# Designing a nanobody against a helix-turn-helix regulator

The target is a helix-turn-helix transcriptional regulator from Burkholderiales, a member of a broad family of proteins that typically bind DNA. The sequence used here may be only one domain of it.

Target: MLREERKKLRNEPPKNLTAHEYAIAIEVALKREIGASRHAVKTLCKLTNASERTVQNWLAGVRGPSAVHLILLAQNFSSVRSTIMFLSGQEGQYAVGSEIIVDLLFEAIALLTQQ

The binder is a nanobody, a single antibody domain that reaches its target mainly through three loops, CDR1, CDR2 and CDR3. Residues in both chains are numbered sequentially along the sequences shown.

Starting nanobody: QVQLQESGGGLVQAGGSLRLSCAASGNISGIIATGWYRQAPGKERELVASIRSDGSTNYADSVKGRFTISRDNAKNTVYLQMNSLKPEDTAVYYCAARAFEYDSSTDKFTPKSDYWGQGTQVTVSS

This is the structural model for those sequences.
Amino acid sequence: MLREERKKLRNEPPKNLTAHEYAIAIEVALKREIGASRHAVKTLCKLTNASERTVQNWLAGVRGPSAVHLILLAQNFSSVRSTIMFLSGQEGQYAVGSEIIVDLLFEAIALLTQQ
Amino acid sequence: QVQLQESGGGLVQAGGSLRLSCAASGNISGIIATGWYRQAPGKERELVASIRSDGSTNYADSVKGRFTISRDNAKNTVYLQMNSLKPEDTAVYYCAARAFEYDSSTDKFTPKSDYWGQGTQVTVSS
């Protein structure tokens, strides 16, 4: 492993996400969380009210979910929420903001309960 | 994990042609781009050509019009057709792939992983 190899590969991908790259990102997220079995297909159909063909296309990386289906998936899967944050460029910013709010809430609770 | 195996390198006369192959195996479903890099002795590694999952391609200026990258999805193989070869094309050619991965142990989407083949020597004699 060479130092120069790592530096050249560090080039940021273009910010123009393609529809096919989006489809692959969602496929990876869903497969890691729920798999691609017949049971997974049925579960995703129930959660989204999408057809089996539509869900199979998501799990094969052929076509990404529509906006409404994506929201329904995000409501049910942390992997999908994490993927959306990565693709939108908000991953680190979102995590930091949530931690600060949680810390402030815990501090307020401690003060109110006279710990 | 993604494993990449290059083949097709060798010795060729200037003006000749070679076709490099890069076969991908393992957990390949997350691959979003595959490309060829080269490194000549005493020089930095440089991108030669890449192909994205949607089929779009990118070439270094030094190889445009002479080299063609293509993909056979049924074989999970990416090819680099190298025509009108010059002594300046002499280098070790590396296949590399970029993939999206989700790390369930940390519950985070990993932005990408870069995978490399071991390289294949291309030598163009004058």

Every structure and every binding effect described here is computed; none has been measured.

## The site and the starting interface

The site combines two helical stretches of the target, one from His20 to Arg32 and one from Ser78 to Leu87, with a nearby loop running from Asn11 to Thr18. Its middle is greasy, with Ile24, Ala25, Val28 and Phe86, while Glu21 and Arg32 bring charge to the first helix.

In the starting model, the binder's Ile32 in CDR1 rests against Glu21 and Ile24, and Arg52 in CDR2 forms a salt bridge with Glu21. CDR3 does most of the rest. Phe100 and Phe109 fill the greasy middle, Tyr102 lies against Arg32 and Ser79, Asp107 hydrogen-bonds to Ser78, and Pro111 touches Phe86.

Each variant below is compared with the reference, meaning the best design so far. A variant becomes the new reference only if it is predicted to be better; otherwise it is set aside.

## CDR1 and CDR3 on the helices

The first variant is G30Y, in CDR1. It ranks lower than the reference. Gly30 makes only light contact with the target's Ile24 and Val28, and with tyrosine there the model no longer settles on a pose that can be trusted. The likely reason is size: a large ring goes where there was no side chain at all.

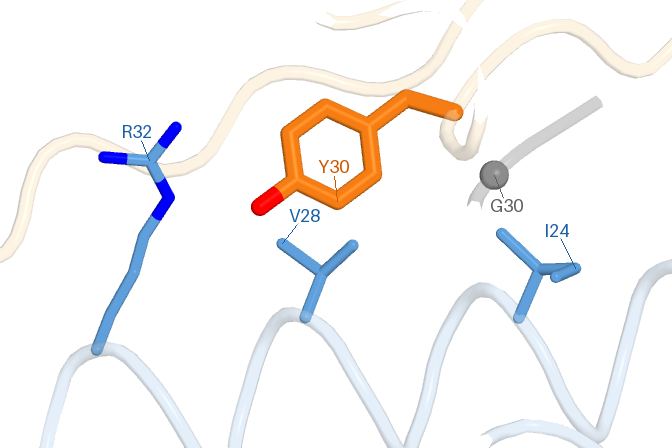
G30Y in close-up, with the old residue in gray, the new one in orange and the target's Ile24, Val28 and Arg32 in blue. In every panel, a dashed line is a polar contact in that particular model; the text goes by what most predictions agree on, which may be fewer bonds.

F109Y adds a single hydroxyl to a CDR3 phenylalanine, and predicted affinity decreases. Phe109 sits against the target's Ala25, Thr83 and Phe86, and its backbone hydrogen-bonds to Ser82. The variant's pose is too uncertain to show which of these contacts survive. A polar group placed in greasy surroundings is a plausible cost.

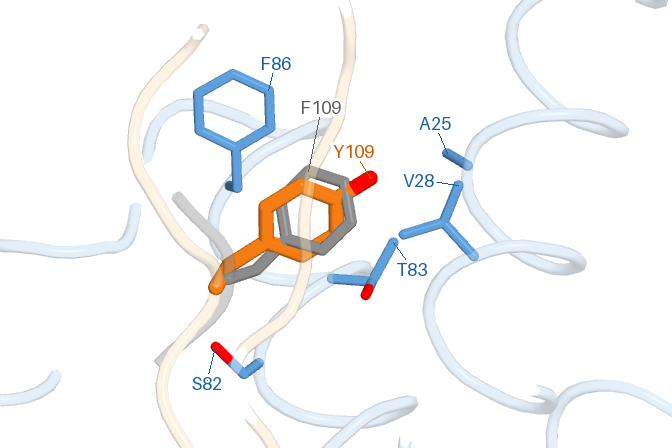
F109Y laid onto the earlier design's pose, near the target's Ala25, Val28, Ser82, Thr83 and Phe86.

R98L, at the base of CDR3, scores below the reference. Arg98 only grazes the target's Leu9, and the leucine version has no dependable pose. Leucine beside leucine sounds favorable, so the contacts don't explain this result.

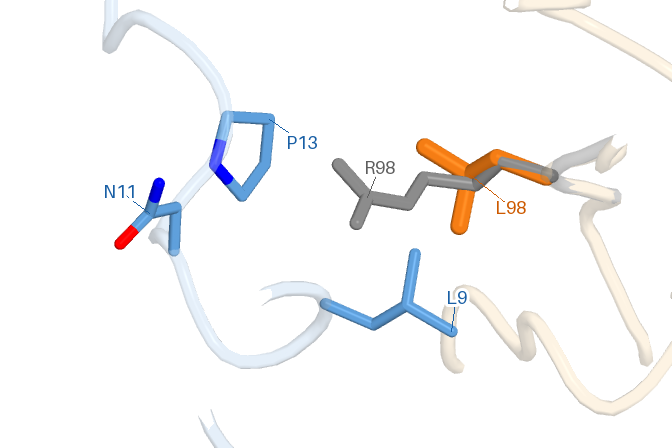
R98L laid onto the earlier design's pose, near the target's Leu9, Asn11 and Pro13.

The next variant pairs S53N in CDR2 with D114E near the end of CDR3, and it ranks lower. Ser53 lightly touches the target's His20, Glu21 and Ile24, and Asp114 lightly touches Leu9. Neither new residue can be placed with confidence. Both side chains are longer than the ones they replace, which may matter, but the pair can't show which change does the harm.

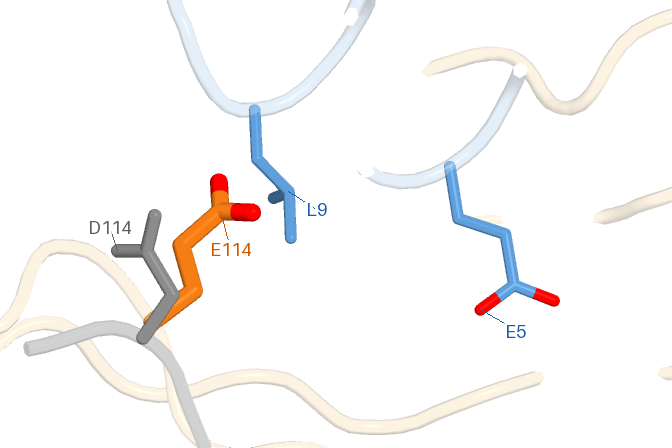
D114E laid onto the earlier design's pose, near the target's Glu5 and Leu9.

## CDR3 around positions 107 to 114, with CDR1 alongside

D107T, in CDR3, leaves predicted affinity about where it was, so the reference stays. Asp107 hydrogen-bonds to the target's Ser78; Thr107 loses that bond and only brushes Ser82, while the whole pose shifts. The lost bond may have been worth little, or the shift may make up for it.

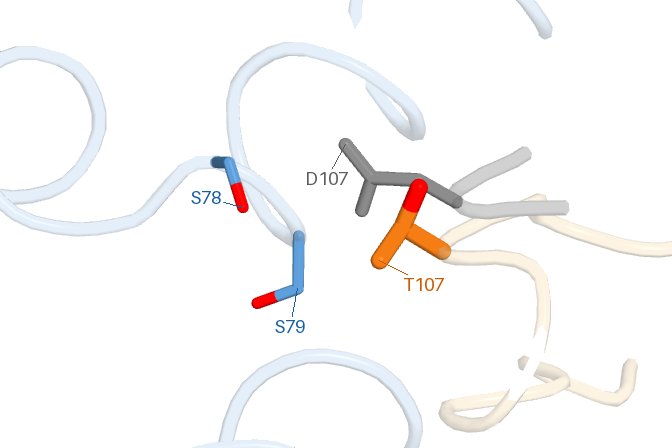
D107T beside the target's Ser78 and Ser79.

S29H in CDR1 is tried together with D114L in CDR3, and the variant scores below the reference. Ser29 sits loosely near the target's Ile24, Glu27 and Lys31, and Asp114 near Leu9. The new pose is unreliable at both places. Each change brings in a larger side chain, but their effects can't be separated here.

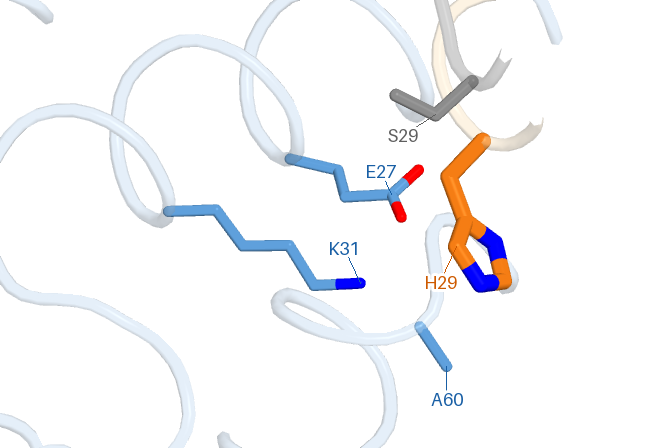
S29H near the target's Glu27, Lys31 and Ala60.

G30L returns to the CDR1 glycine, this time with a greasy side chain that has no ring. It ranks lower. The model again gives no trustworthy placement, so nothing can be read from new contacts. With tyrosine and leucine both predicted to be worse, added bulk is the simplest shared explanation.

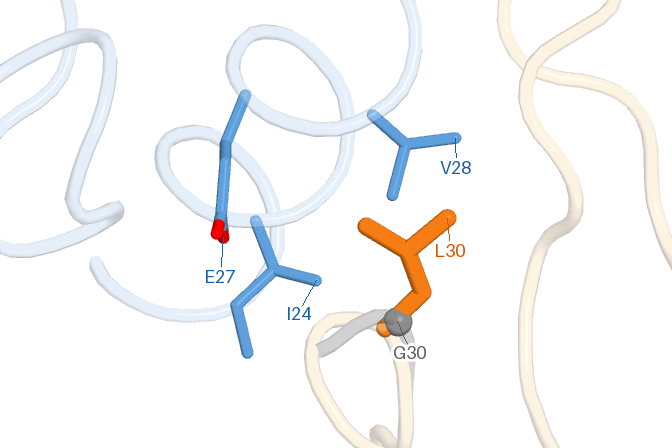
G30L laid onto the earlier design's pose, near the target's Ile24, Glu27 and Val28.

F109M replaces the CDR3 phenylalanine with a flexible, unbranched side chain, and predicted affinity increases. Met109 keeps the contacts with the target's Ala25, Thr83 and Phe86 and adds Val28 and Ala29. Its own backbone bond to Ser82 goes, as does the one from Tyr102 to Arg32. Methionine stays greasy where tyrosine does not, which fits both results at this position. This variant becomes the reference.

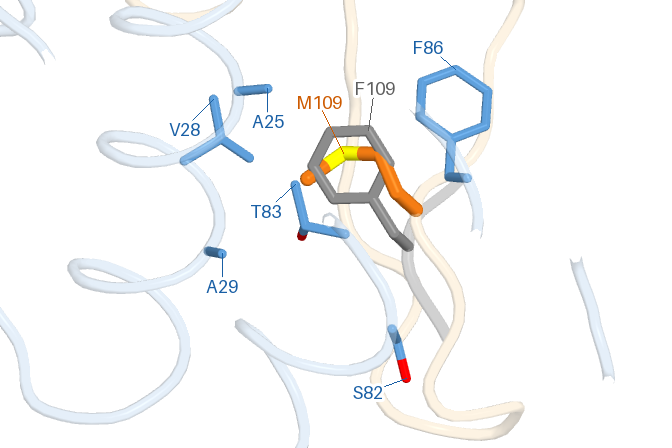
F109M among the target's Ala25, Val28, Ala29, Ser82, Thr83 and Phe86.

## CDR3 from its base to its tip

A97Y, at the base of CDR3, ranks level with the reference, which stays in place. Neither the alanine nor the tyrosine has a steady contact with the target. A change this far from the interface has little to act on directly.

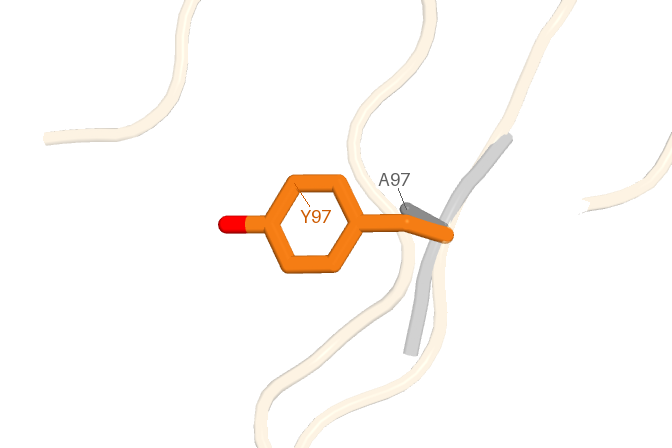
A97Y with the old binder laid onto the new pose, where no target residue is close enough to be drawn.

D114F puts a large aromatic ring near the end of CDR3, and the variant scores below the reference. Asp114 now lies loosely beside the target's Leu9, Arg10 and Asn11. The phenylalanine has no reliable pose. Its bulk may be too much here, and it also gives up a negative charge close to Arg10.

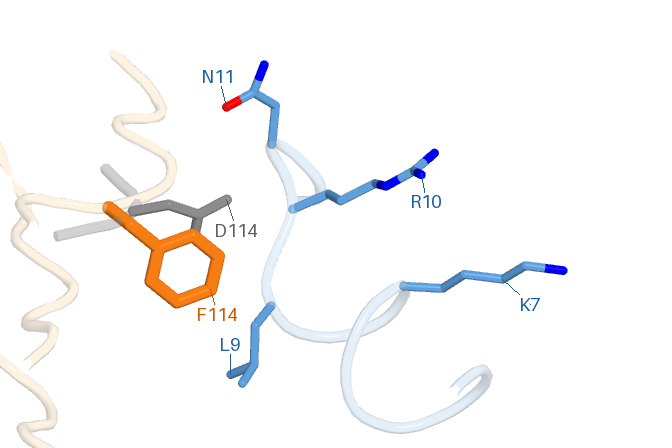
D114F near the target's Lys7, Leu9, Arg10 and Asn11.

Y102L and K112N, both in CDR3, are tried together, and predicted affinity decreases. Tyr102 lies against the target's Arg32 and Ser79; Leu102 keeps Arg32, leaves Ser79 and reaches Val28 and Ala29, where Met109 no longer makes contact. Asn112 hydrogen-bonds to the backbone of Glu12, and Asp107 gains a salt bridge with Arg32. On contacts alone this looks like a fair trade, so they don't explain the drop, and neither change can be singled out.

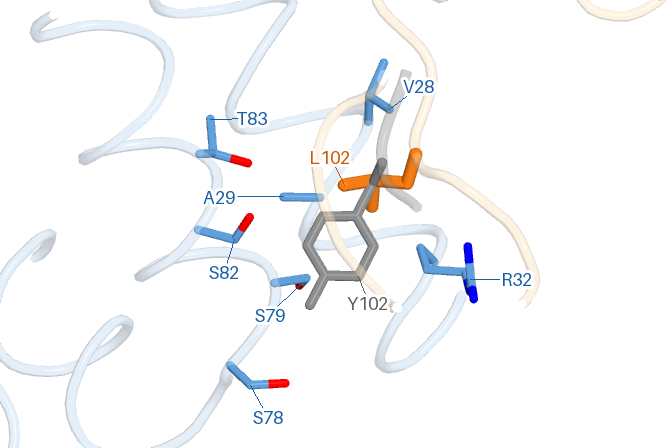
Y102L among the target's Val28, Ala29, Arg32, Ser78, Ser79, Ser82 and Thr83.

D114L, now on its own, ranks lower. The aspartate's light contacts with the target's Leu9, Arg10 and Asn11 give way to a placement the model can't vouch for. Like phenylalanine, leucine is larger than aspartate and carries no charge, so either property could be the problem.

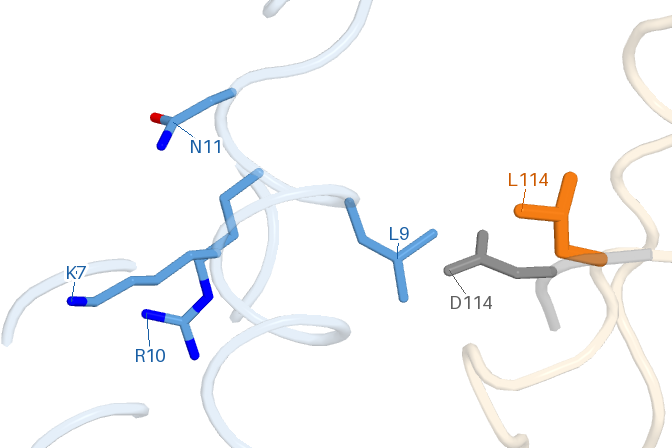
D114L near the target's Lys7, Leu9, Arg10 and Asn11.

Y102G strips the side chain from the CDR3 tyrosine, and predicted affinity decreases sharply. Tyr102 covers the target's Arg32 and Ser79, and glycine has nothing to cover them with. No confident placement comes back for the variant, but the loss of that whole surface is a reasonable explanation.

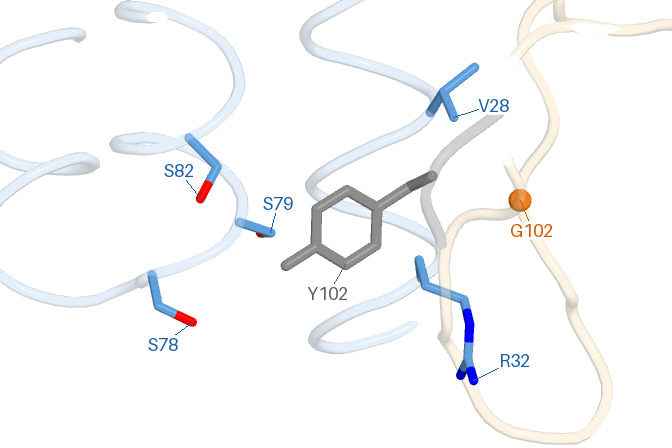
Y102G laid onto the earlier design's pose, near the target's Val28, Arg32, Ser78, Ser79 and Ser82.

## Position 31 in CDR1

I31L swaps one greasy side chain for another of the same size, and the variant ranks about the same, so the reference stays. Both residues touch the target's Ile24 only lightly. The pose does shift, and the binder's Trp116 loses its contact with Leu9, apparently at little cost.

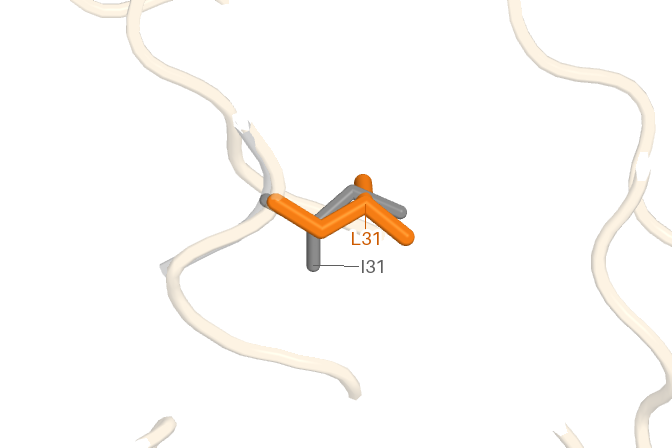
I31L in CDR1, where no target residue is close enough to be drawn.

I31W places the largest side chain at the same position, and it scores far below the reference. The light contact with the target's Ile24 can't be followed, because the variant's pose is not dependable. Leucine is tolerated and tryptophan is not, which suggests limited room.

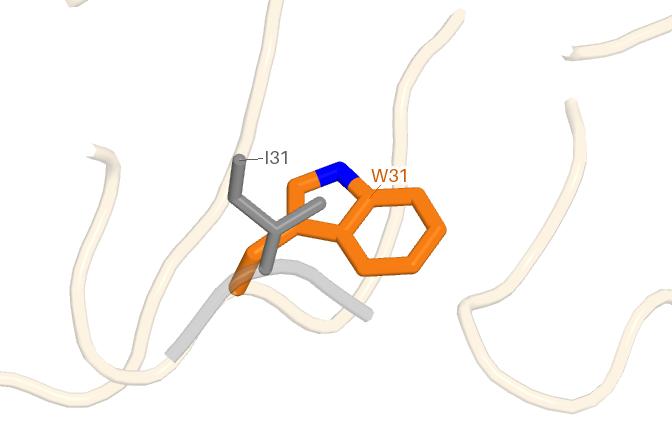
I31W in CDR1, where no target residue is close enough to be drawn.

## CDR3 beside the target's loop

P111L, late in CDR3, ranks far higher than the reference and replaces it. Pro111 touches the target's Phe86; Leu111 keeps that contact and adds Pro14 in the loop, which the binder's Ile32 now reaches too. Ser53 loses a backbone hydrogen bond to His20, and Trp116 loses Leu9. Leucine's longer, more flexible greasy side chain probably suits this patch better than proline's compact ring.

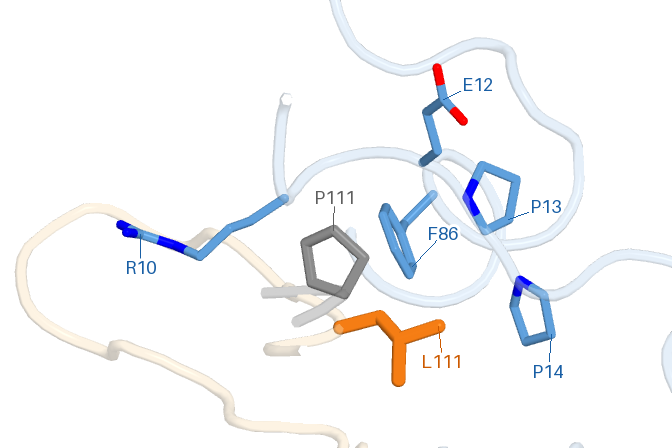
P111L near the target's Arg10, Glu12, Pro13, Pro14 and Phe86.

A99V and K112N, both in CDR3, come together, and predicted affinity increases. Neither Val99 nor Asn112 has a steady contact with the target, although Lys112 had lightly touched Arg10. The gains lie between them: the backbones of Met109 and Leu111 hydrogen-bond to Asn11, and Thr110 packs against it. Removing a positive charge near Arg10 may help, but the pair can't say which change matters. This variant becomes the reference.

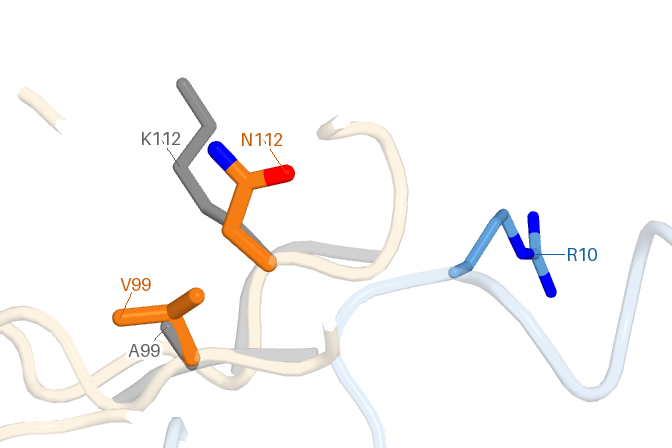
K112N and A99V, with the target's Arg10.

## The complete interface

The best design overall carries F109M, P111L, A99V and K112N, and it ranks far above the starting nanobody. Its modelled interface earns only moderate confidence.

Final nanobody: QVQLQESGGGLVQAGGSLRLSCAASGNISGIIATGWYRQAPGKERELVASIRSDGSTNYADSVKGRFTISRDNAKNTVYLQMNSLKPEDTAVYYCAARVFEYDSSTDKMTLNSDYWGQGTQVTVSS

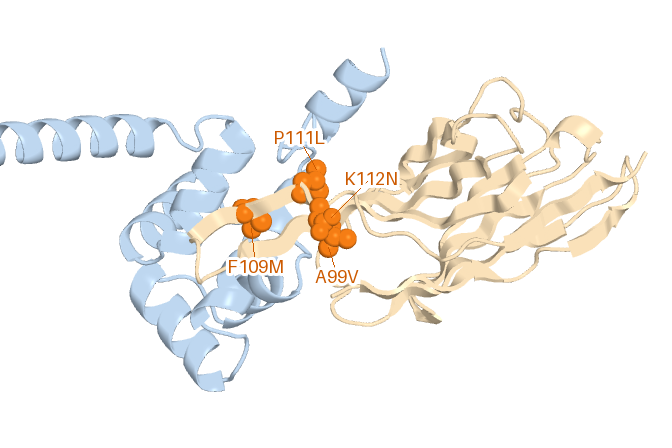
The whole final complex, with the target in pale blue, the binder in pale orange and the side chains that differ from the start as orange spheres.

## What this target wants from a binder

The predictions favor a CDR3 that fills the greasy groove between the two helices and also reaches the loop beside it. Phe100 holds the center throughout, against Ile24, Ala25 and Phe86. Position 109 needs a side chain that is greasy all the way along: methionine ranks above phenylalanine, and tyrosine below it. At position 111, leucine is strongly favored over proline, in keeping with its contacts to Pro14 and Phe86.

Position 102 needs a substantial side chain over Arg32 and Ser79. Tyrosine is the best tried, glycine is much worse, and leucine's lower rank is clouded by the change made with it. Arg52 pairs sensibly with Glu21 in the models, though no variant tests it. Asparagine at 112 appears in one variant that ranks higher and one that ranks lower, always with a partner, so its own value is open, as is that of valine at 99.

What to avoid is mostly bulk at the edges. Position 30 is best left as glycine, and position 31 accepts isoleucine or leucine but not tryptophan. Aspartate is the safest choice at 114, where leucine and phenylalanine both rank lower and glutamate was tried only in a pair. Arginine is favored over leucine at 98, for reasons the contacts don't reveal. Positions 97 and 107 look more forgiving, since the one change tried at each makes little predicted difference.